Q: What surface does this minibinder cover on its target, 3-oxoacyl-[acyl-carrier-protein] reductase from Euphyllophyta?

Target: MTIATPFSGAANSAKIVLITGVSKGLGRALSLELAKRGHTVIGCARTQEKLTALQSELSSPENHLLLAADVKSDISVKEMAHTIMEKKGVPDIIVNNAGTINKNSKIWEVSAEDFDSVMDTNVKGVVNVLRHFIPLMLPRKQGIIVNMSSGWGRSGAALVAPYCASKWAIEGLSRSVAKEVAEGMAVVALNPGVINTEMLTSCFGNTASLYQAPDAWAVKAATMILNLTAGDNGGSLTV

Starting binder, 79 residues: SKKFTKEEQAEQFKNFLLDVADTLDMEPSNAFELFMVALGDVRPFSKELKEYIKEAKDNIDDFMESEELQVRFVELVNQ

Folding the sequences together gives this model.
Amino acid sequence: MTIATPFSGAANSAKIVLITGVSKGLGRALSLELAKRGHTVIGCARTQEKLTALQSELSSPENHLLLAADVKSDISVKEMAHTIMEKKGVPDIIVNNAGTINKNSKIWEVSAEDFDSVMDTNVKGVVNVLRHFIPLMLPRKQGIIVNMSSGWGRSGAALVAPYCASKWAIEGLSRSVAKEVAEGMAVVALNPGVINTEMLTSCFGNTASLYQAPDAWAVKAATMILNLTAGDNGGSLTV
Amino acid sequence: SKKFTKEEQAEQFKNFLLDVADTLDMEPSNAFELFMVALGDVRPFSKELKEYIKEAKDNIDDFMESEELQVRFVELVNQ
Repeated sequence: MTIATPFSGAANSAKIVLITGVSKGLGRALSLELAKRGHTVIGCARTQEKLTALQSELSSPENHLLLAADVKSDISVKEMAHTIMEKKGVPDIIVNNAGTINKNSKIWEVSAEDFDSVMDTNVKGVVNVLRHFIPLMLPRKQGIIVNMSSGWGRSGAALVAPYCASKWAIEGLSRSVAKEVAEGMAVVALNPGVINTEMLTSCFGNTASLYQAPDAWAVKAATMILNLTAGDNGGSLTV
Repeated sequence: SKKFTKEEQAEQFKNFLLDVADTLDMEPSNAFELFMVALGDVRPFSKELKEYIKEAKDNIDDFMESEELQVRFVELVNQ
């Protein structure tokens, strides 16, 4: 296996960033912004057609690697890690963004399969990525891992108990793993700030705030993520 | 600070709802329900607002296409 470091004209600031769940929503918006800033995006999602479309939209499209992979599948993540190591080398930053939410249901009406689906993606999928990538990052004694959480990773909402439980689990997982990684690394839980009661209430009343669209969010998120250091290890952050 | 009109508040709520629904991969009516549950946790709803919310959820396409319905919703929330 050959480790490759991408060449960047930005010299001291270019990063290789792995983003799961890259084909839509916040992951897509973040990938576009990072590419625009001259970073290399490695992205995964399940749907090849959406990945092909995203590849053509990314600034300097030849610099990026988009792979079909399913974070729920340990073997799929293992194979993705092999391909990434062969073609791009060890990521500088990993953003565990892939996730799903359950259909609105009271907990006693959630099937075991629907509960498991949420946990498999949001928790086990993150663990699969950590299992296959942390060992590659440890020898370098460098690297940032961002696990996407939610405002509901510290609170709760009716009808989405499986989702809330999964994001609480991510907050705990991130703190524990942070104590295990090498001194130069950081593992953080990041609330994107998209689902929160304060933002919802700010839509109304005399001093209502303008809603922040995903591309404006991505500018703030990219800046925050790129500025993370080992000193942030174990942090529970909000964009 | 600028005060937003009820029309502007309605438009911002609609955009927020649609973006969150897309981000979470859920139908707008389900995202609307989830938002109303969350909002209800931090403020009481009048009986009229509760009835309006149920009707809007059940007729989400009409709600999303009608500024009049959206403005009425904002008025009820702001009471």

A: It covers a largely hydrophobic stretch of helix and loop from target I195 to P214, plus patches around target K24, I101 and V160. Binder helices 1, 2 and 5 supply most of the contacts. All structures and binding effects here are computed, not measured. Each variant is built on the best design so far, the template, and compared with it.

Q: What do L24->P and E33->D do in the binder?

A: Computed binding goes down sharply. In the template, L24 lies against target I101 and I195, while E33 hydrogen-bonds to target N104. The variant cannot be placed reliably, so its contacts are unknown. Proline may disrupt the end of helix 1, and aspartate has less reach than glutamate.

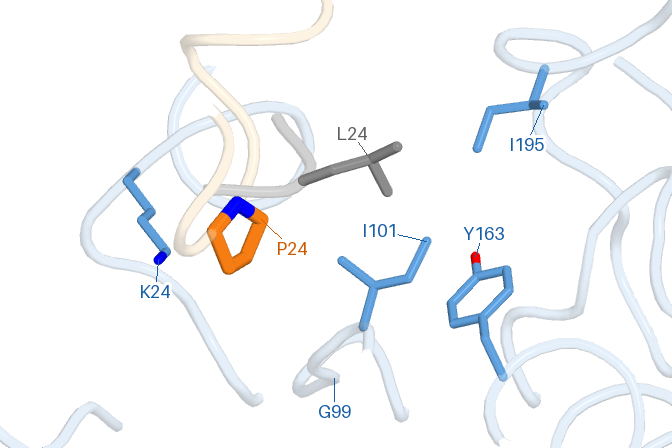
L24->P overlaid on the template's position near target I101, Y163 and I195, with the old side chain gray, the new one orange and target residues blue. Here and below, any dashes link polar atoms that lie close in one sampled model; the description keeps to bonds found in a majority of the models.

Q: What about S1->Q with E33->T?

A: This variant is predicted to bind worse. Q1 makes fuller contact with target T207. T33, in helix 2, still hydrogen-bonds to target N104 but loses target L159, suggesting that a short side chain cannot serve both.

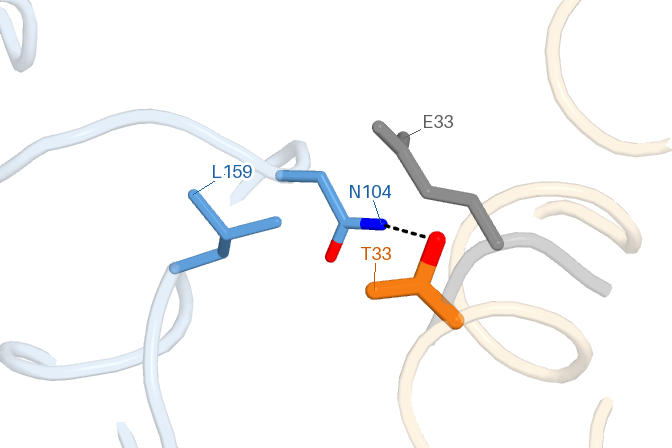
E33->T beside target N104 and L159.

Q: And F16->Y with D19->N, both in helix 1?

A: Predicted affinity rises, and this becomes the template. Y16 keeps the ring's contacts with target M199, L200, C203 and Y211, and adds hydrogen bonds to the target backbone at V194 and N196. N19 stays against target Y211 and P214 but gives up the hydrogen bond to Y211. The new hydroxyl is a plausible source of the gain, though neither replacement appears alone.

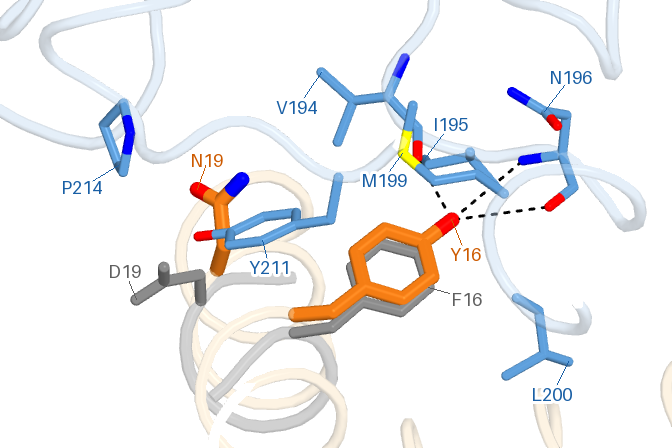
F16->Y and D19->N among target V194, N196, M199, L200, Y211 and P214.

Q: How do K2->N and F4->H fare?

A: Computed binding is essentially unchanged, so the template stays. In the binder's opening loop, N2 loses lysine's faint contacts, and H4 only brushes target A208 and S209, where phenylalanine rests. That packing seems to contribute little.

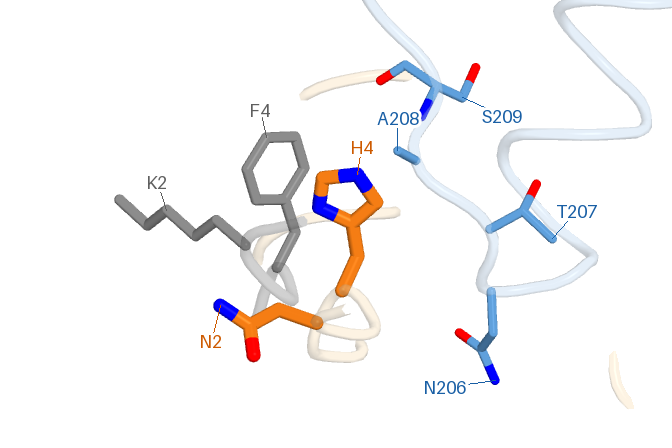
K2->N and F4->H along target N206, T207, A208 and S209.

Q: What happens with V20->L and V77->I?

A: Predicted affinity holds about level, and neither is kept. Like the valines, L20 in helix 1 meets target I195 and I77 in helix 5 meets target F204. Both sites appear to tolerate a slightly larger aliphatic group, although binder Y16 loses some packing and its bond to target N196.

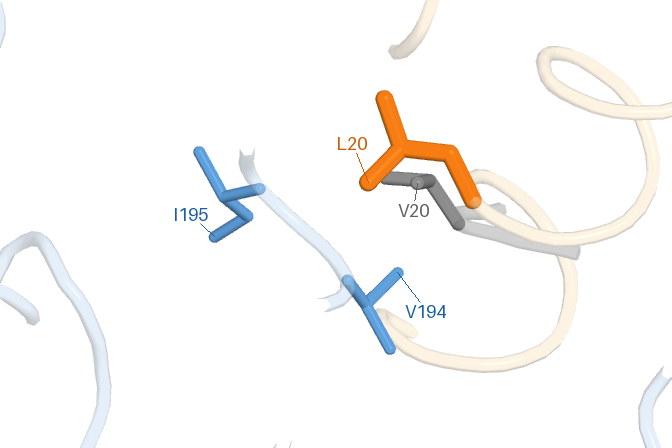
V20->L next to target V194 and I195.

Q: What about L24->F with M26->Q?

A: The pair is expected to hurt. F24 touches target I101, Y163 and I195, as leucine does. Q26, in the following loop, keeps target I101 and adds a hydrogen bond to the target backbone at N102. However, binder V20 loses target I195 and binder Y16 loses target C203, so the bulkier ring may displace helix 1.

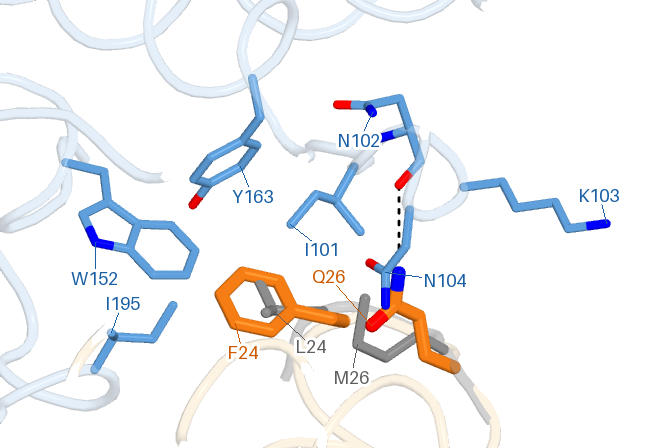
L24->F and M26->Q near target I101, N102, Y163 and I195.

Q: And Q9->A with N30->T?

A: Predicted affinity falls steeply. Q9, in helix 1, lies against target C203 and F204 and hydrogen-bonds to the backbone of G205, whereas alanine only grazes C203. T30, in helix 2, keeps a backbone hydrogen bond with target N104 but no longer packs there. Either loss could matter.

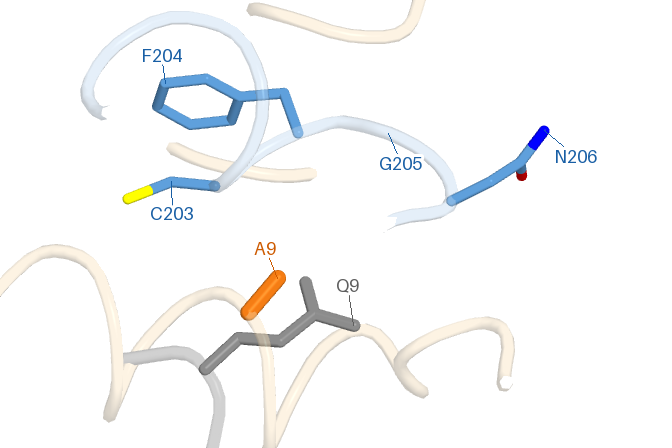
Q9->A facing target C203, F204 and G205.

Q: What comes of L24->G and L34->Y?

A: The variant is predicted to bind far worse, with no dependable bound arrangement. Glycine removes the side chain that covers target I101, Y163 and I195, and tends to loosen helices. Tyrosine may be too large for the space L34 occupies by target N104, W152 and V160.

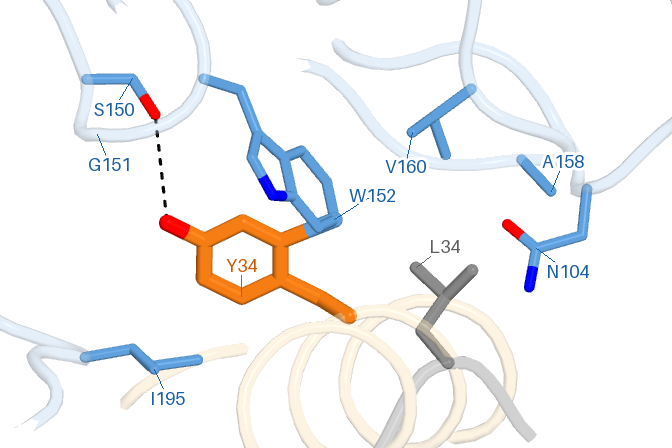
L34->Y near target N104, W152 and V160.

Q: How about E33->S with L39->F?

A: Together they are predicted to diminish binding greatly. S33 loses both the hydrogen bond to target N104 and the contact with target L159. F39 settles against target T201 and F204, which leucine only skims, but that added packing apparently cannot compensate, or carries a cost of its own.

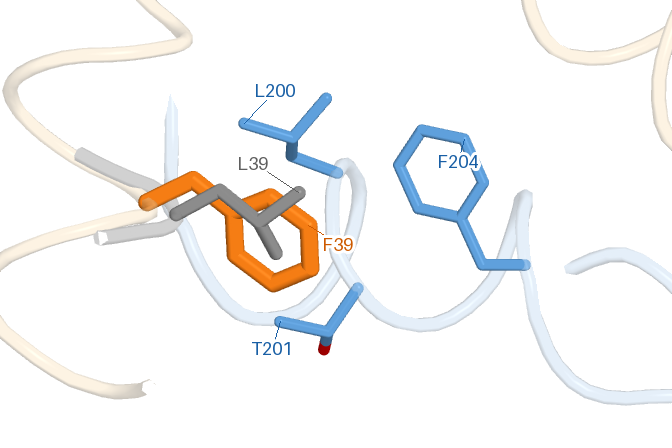
L39->F beside target L200, T201 and F204.

Q: What follows from N30->R and L34->F, both in helix 2?

A: Computed binding goes down. N30 has a backbone hydrogen bond with target N104 and rests against it, whereas R30 lies beside target K103, bringing two positive charges together. F34 keeps target V160 and reaches I101, but loses leucine's contacts with target N104 and W152. Charge repulsion and a poorer fit for the flat ring are both possible causes.

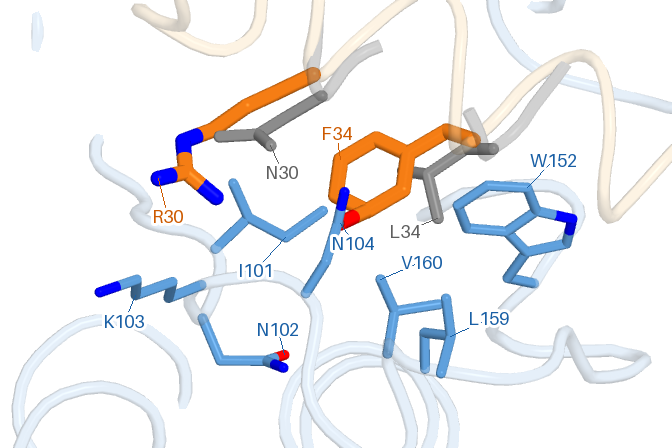
N30->R and L34->F near target I101, K103, N104, W152 and V160.

Q: What do F35->L and A38->Q do, further along that helix?

A: Computed binding goes up sharply, making this the new template. A38 hardly reaches the target, but Q38 hydrogen-bonds to target T197 and lies along L200. L35 keeps phenylalanine's contact with target L200, binder L39 joins it there, and binder Q9 gains a bond to the backbone of target F204. The smaller leucine may make room for glutamine, but their contributions cannot be separated.

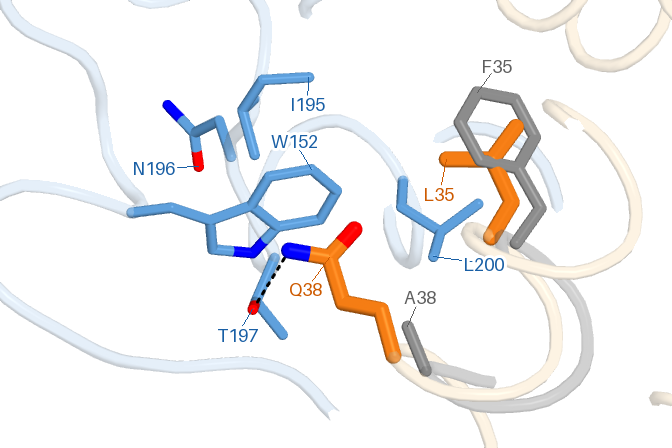
F35->L and A38->Q facing target I195, N196, T197 and L200.

Q: And V20->Y with V77->R?

A: These replacements are expected to hurt badly. In the template, V20 touches target I195 and V77 touches target F204, both small hydrophobic contacts. The variant's position on the target is too uncertain to read new ones. Since leucine and isoleucine are tolerated at these sites, the trouble may be tyrosine's much greater bulk, arginine's charge on a nonpolar patch, or both.

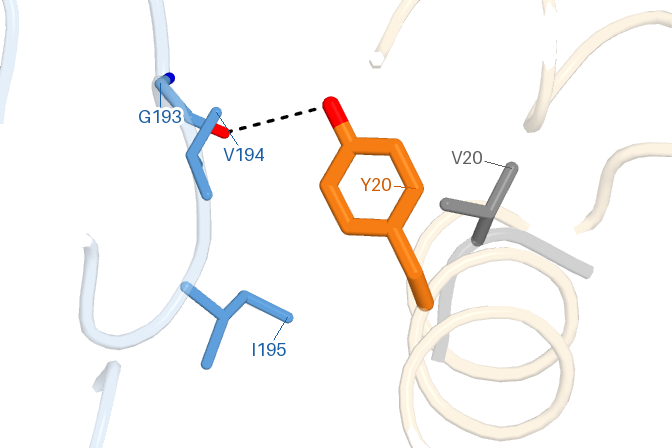
V20->Y beside target G193, V194 and I195.

Q: How does the binder do with S1->A and V20->N?

A: Predicted affinity falls. A1 gives up only a glancing contact with target T207. N20 is close to valine in size but polar, and it merely skims target V194 and I195, where valine sits firmly against I195. Binder Q38 also loses its hydrogen bond to target T197. Position 20 seems the likelier cause, as an amide is a poor partner for an isoleucine side chain.

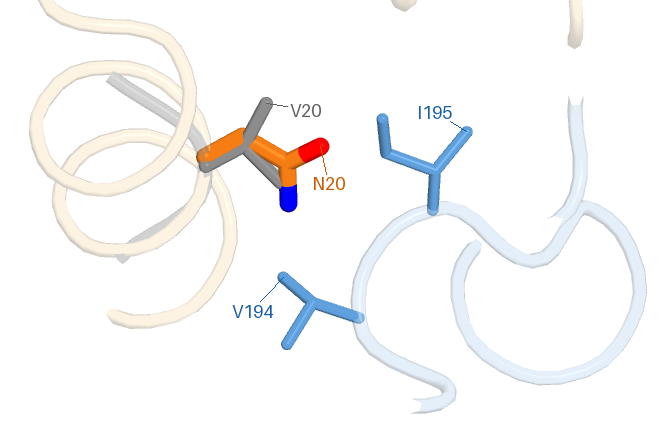
V20->N next to target V194 and I195.

Q: What about F13->M together with E33->S?

A: This variant is predicted to bind much worse. F13, in helix 1, spans target L200 and F204, while the slimmer methionine keeps only F204, and binder Q12 comes away from target C203. S33 again loses the bond to target N104 and the contact with L159. Both variants carrying E33->S drop steeply, so the cost of methionine itself is unclear.

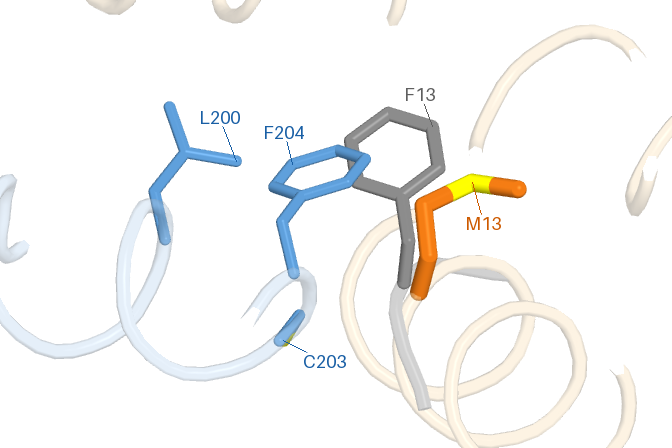
F13->M by target L200, C203 and F204.

Q: What is the effect of T23->I and L34->K?

A: They are predicted to diminish binding by a wide margin. I23, in helix 1, touches target L26 and V194 just as threonine does. K34 keeps target N104 and V160, adds I101 and hydrogen-bonds to the backbone of N102, but it leaves W152 and L159. Binder E33 loses target L159 too. A new hydrogen bond may not repay the cost of putting a charge among hydrophobic side chains.

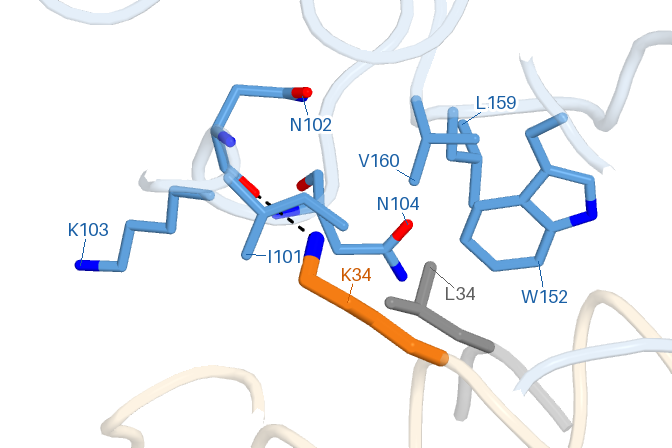
L34->K among target I101, N102, N104, W152, L159 and V160.

Q: And F4->Q with F13->E?

A: Predicted affinity falls a long way, and no trustworthy complex emerges. In the template, F4 lies along target T207 and A208 and shares a backbone hydrogen bond with N206, while F13 covers target L200 and F204. Position 4 accepts histidine in an earlier variant, so suspicion falls mainly on E13, which would set a carboxylate against two nonpolar residues.

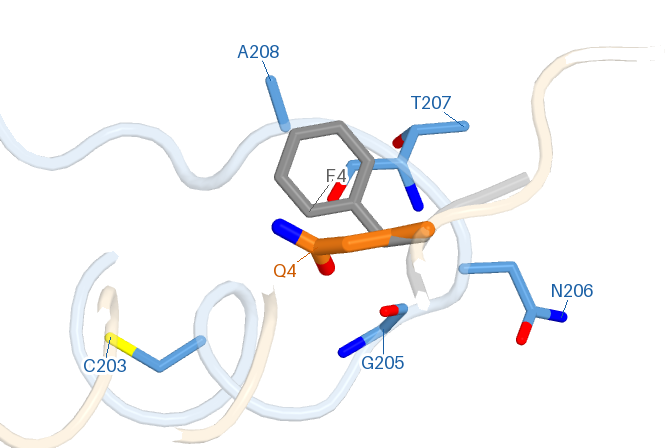
F4->Q overlaid on the template's position near target N206, T207 and A208.

Q: How do D22->E and L35->R fare?

A: Computed binding goes down steeply. E22, in helix 1, hydrogen-bonds to the backbone of target G25, which aspartate scarcely reaches. R35 still touches target L200, but brings a long, charged side chain to a hydrophobic spot. Elsewhere, binder F4 loses its backbone bond with target N206, and binder Q9 loses both its bond to target F204 and its packing there. Arginine may be unsettling the fit along this stretch.

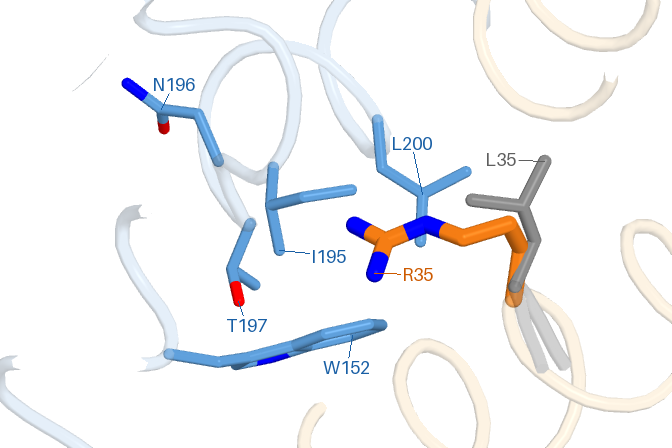
L35->R near target W152, I195, T197 and L200.

Q: What happens with Q9->I and L24->I?

A: The pair is expected to hurt considerably. I9 touches target F204 and N206, but has no amide to make glutamine's hydrogen bonds to the target backbone at F204 and G205. I24 keeps target I101 and loses Y163 and I195, perhaps because isoleucine branches closer to the backbone than leucine. Either replacement could account for the drop.

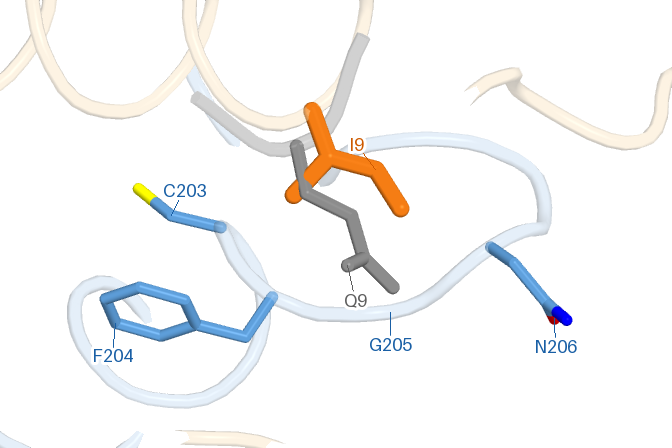
Q9->I facing target C203, F204, G205 and N206.

Q: Which design comes out best overall?

A: The template carrying F16->Y, D19->N, F35->L and A38->Q. It is predicted to bind far better than the starting binder, and its interface is modelled with confidence.

Final binder: SKKFTKEEQAEQFKNYLLNVADTLDMEPSNAFELLMVQLGDVRPFSKELKEYIKEAKDNIDDFMESEELQVRFVELVNQ

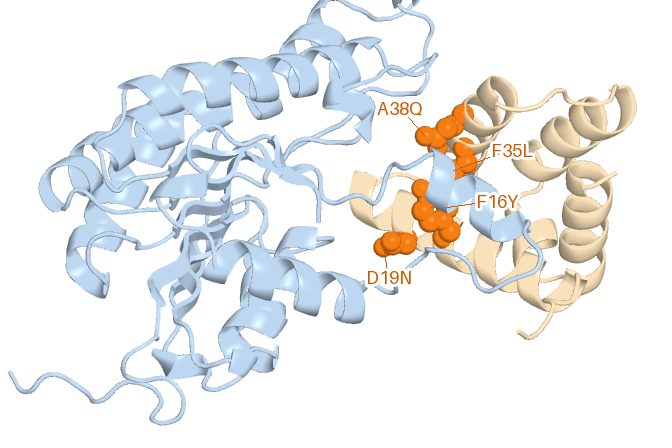
The whole final complex, with the target pale blue, the binder pale orange and binder Y16, N19, L35 and Q38 as orange spheres.

Q: So what does this target want from a binder?

A: The predictions favor a hydrophobic core over target L200 and F204, supplied by binder F13, Y16, L35 and L39, with F73, V74 and V77 from helix 5. Around it they favor neutral polar groups that reach a hydrogen-bond partner: binder Y16 to the target backbone at V194 and N196, Q38 to target T197, and Q9 to the target backbone at F204 and G205. Both improved variants add such bonds while largely preserving the packing.

On the neighboring patch, they favor leucine at binder positions 24 and 34, valine or leucine at 20, and a glutamate at 33 long enough to reach both target N104 and L159. Positions 2 and 4 look more forgiving.

They disfavor charges at the hydrophobic positions 13, 34, 35 and 77, aromatic rings at 20, 24 and 34, and a positive charge beside target K103. The same goes for proline, glycine or isoleucine at 24, a shorter side chain at 33, and loss of the amide at 9. Because the replacements all come in pairs, each of these preferences is an inference, firmest where several variants agree.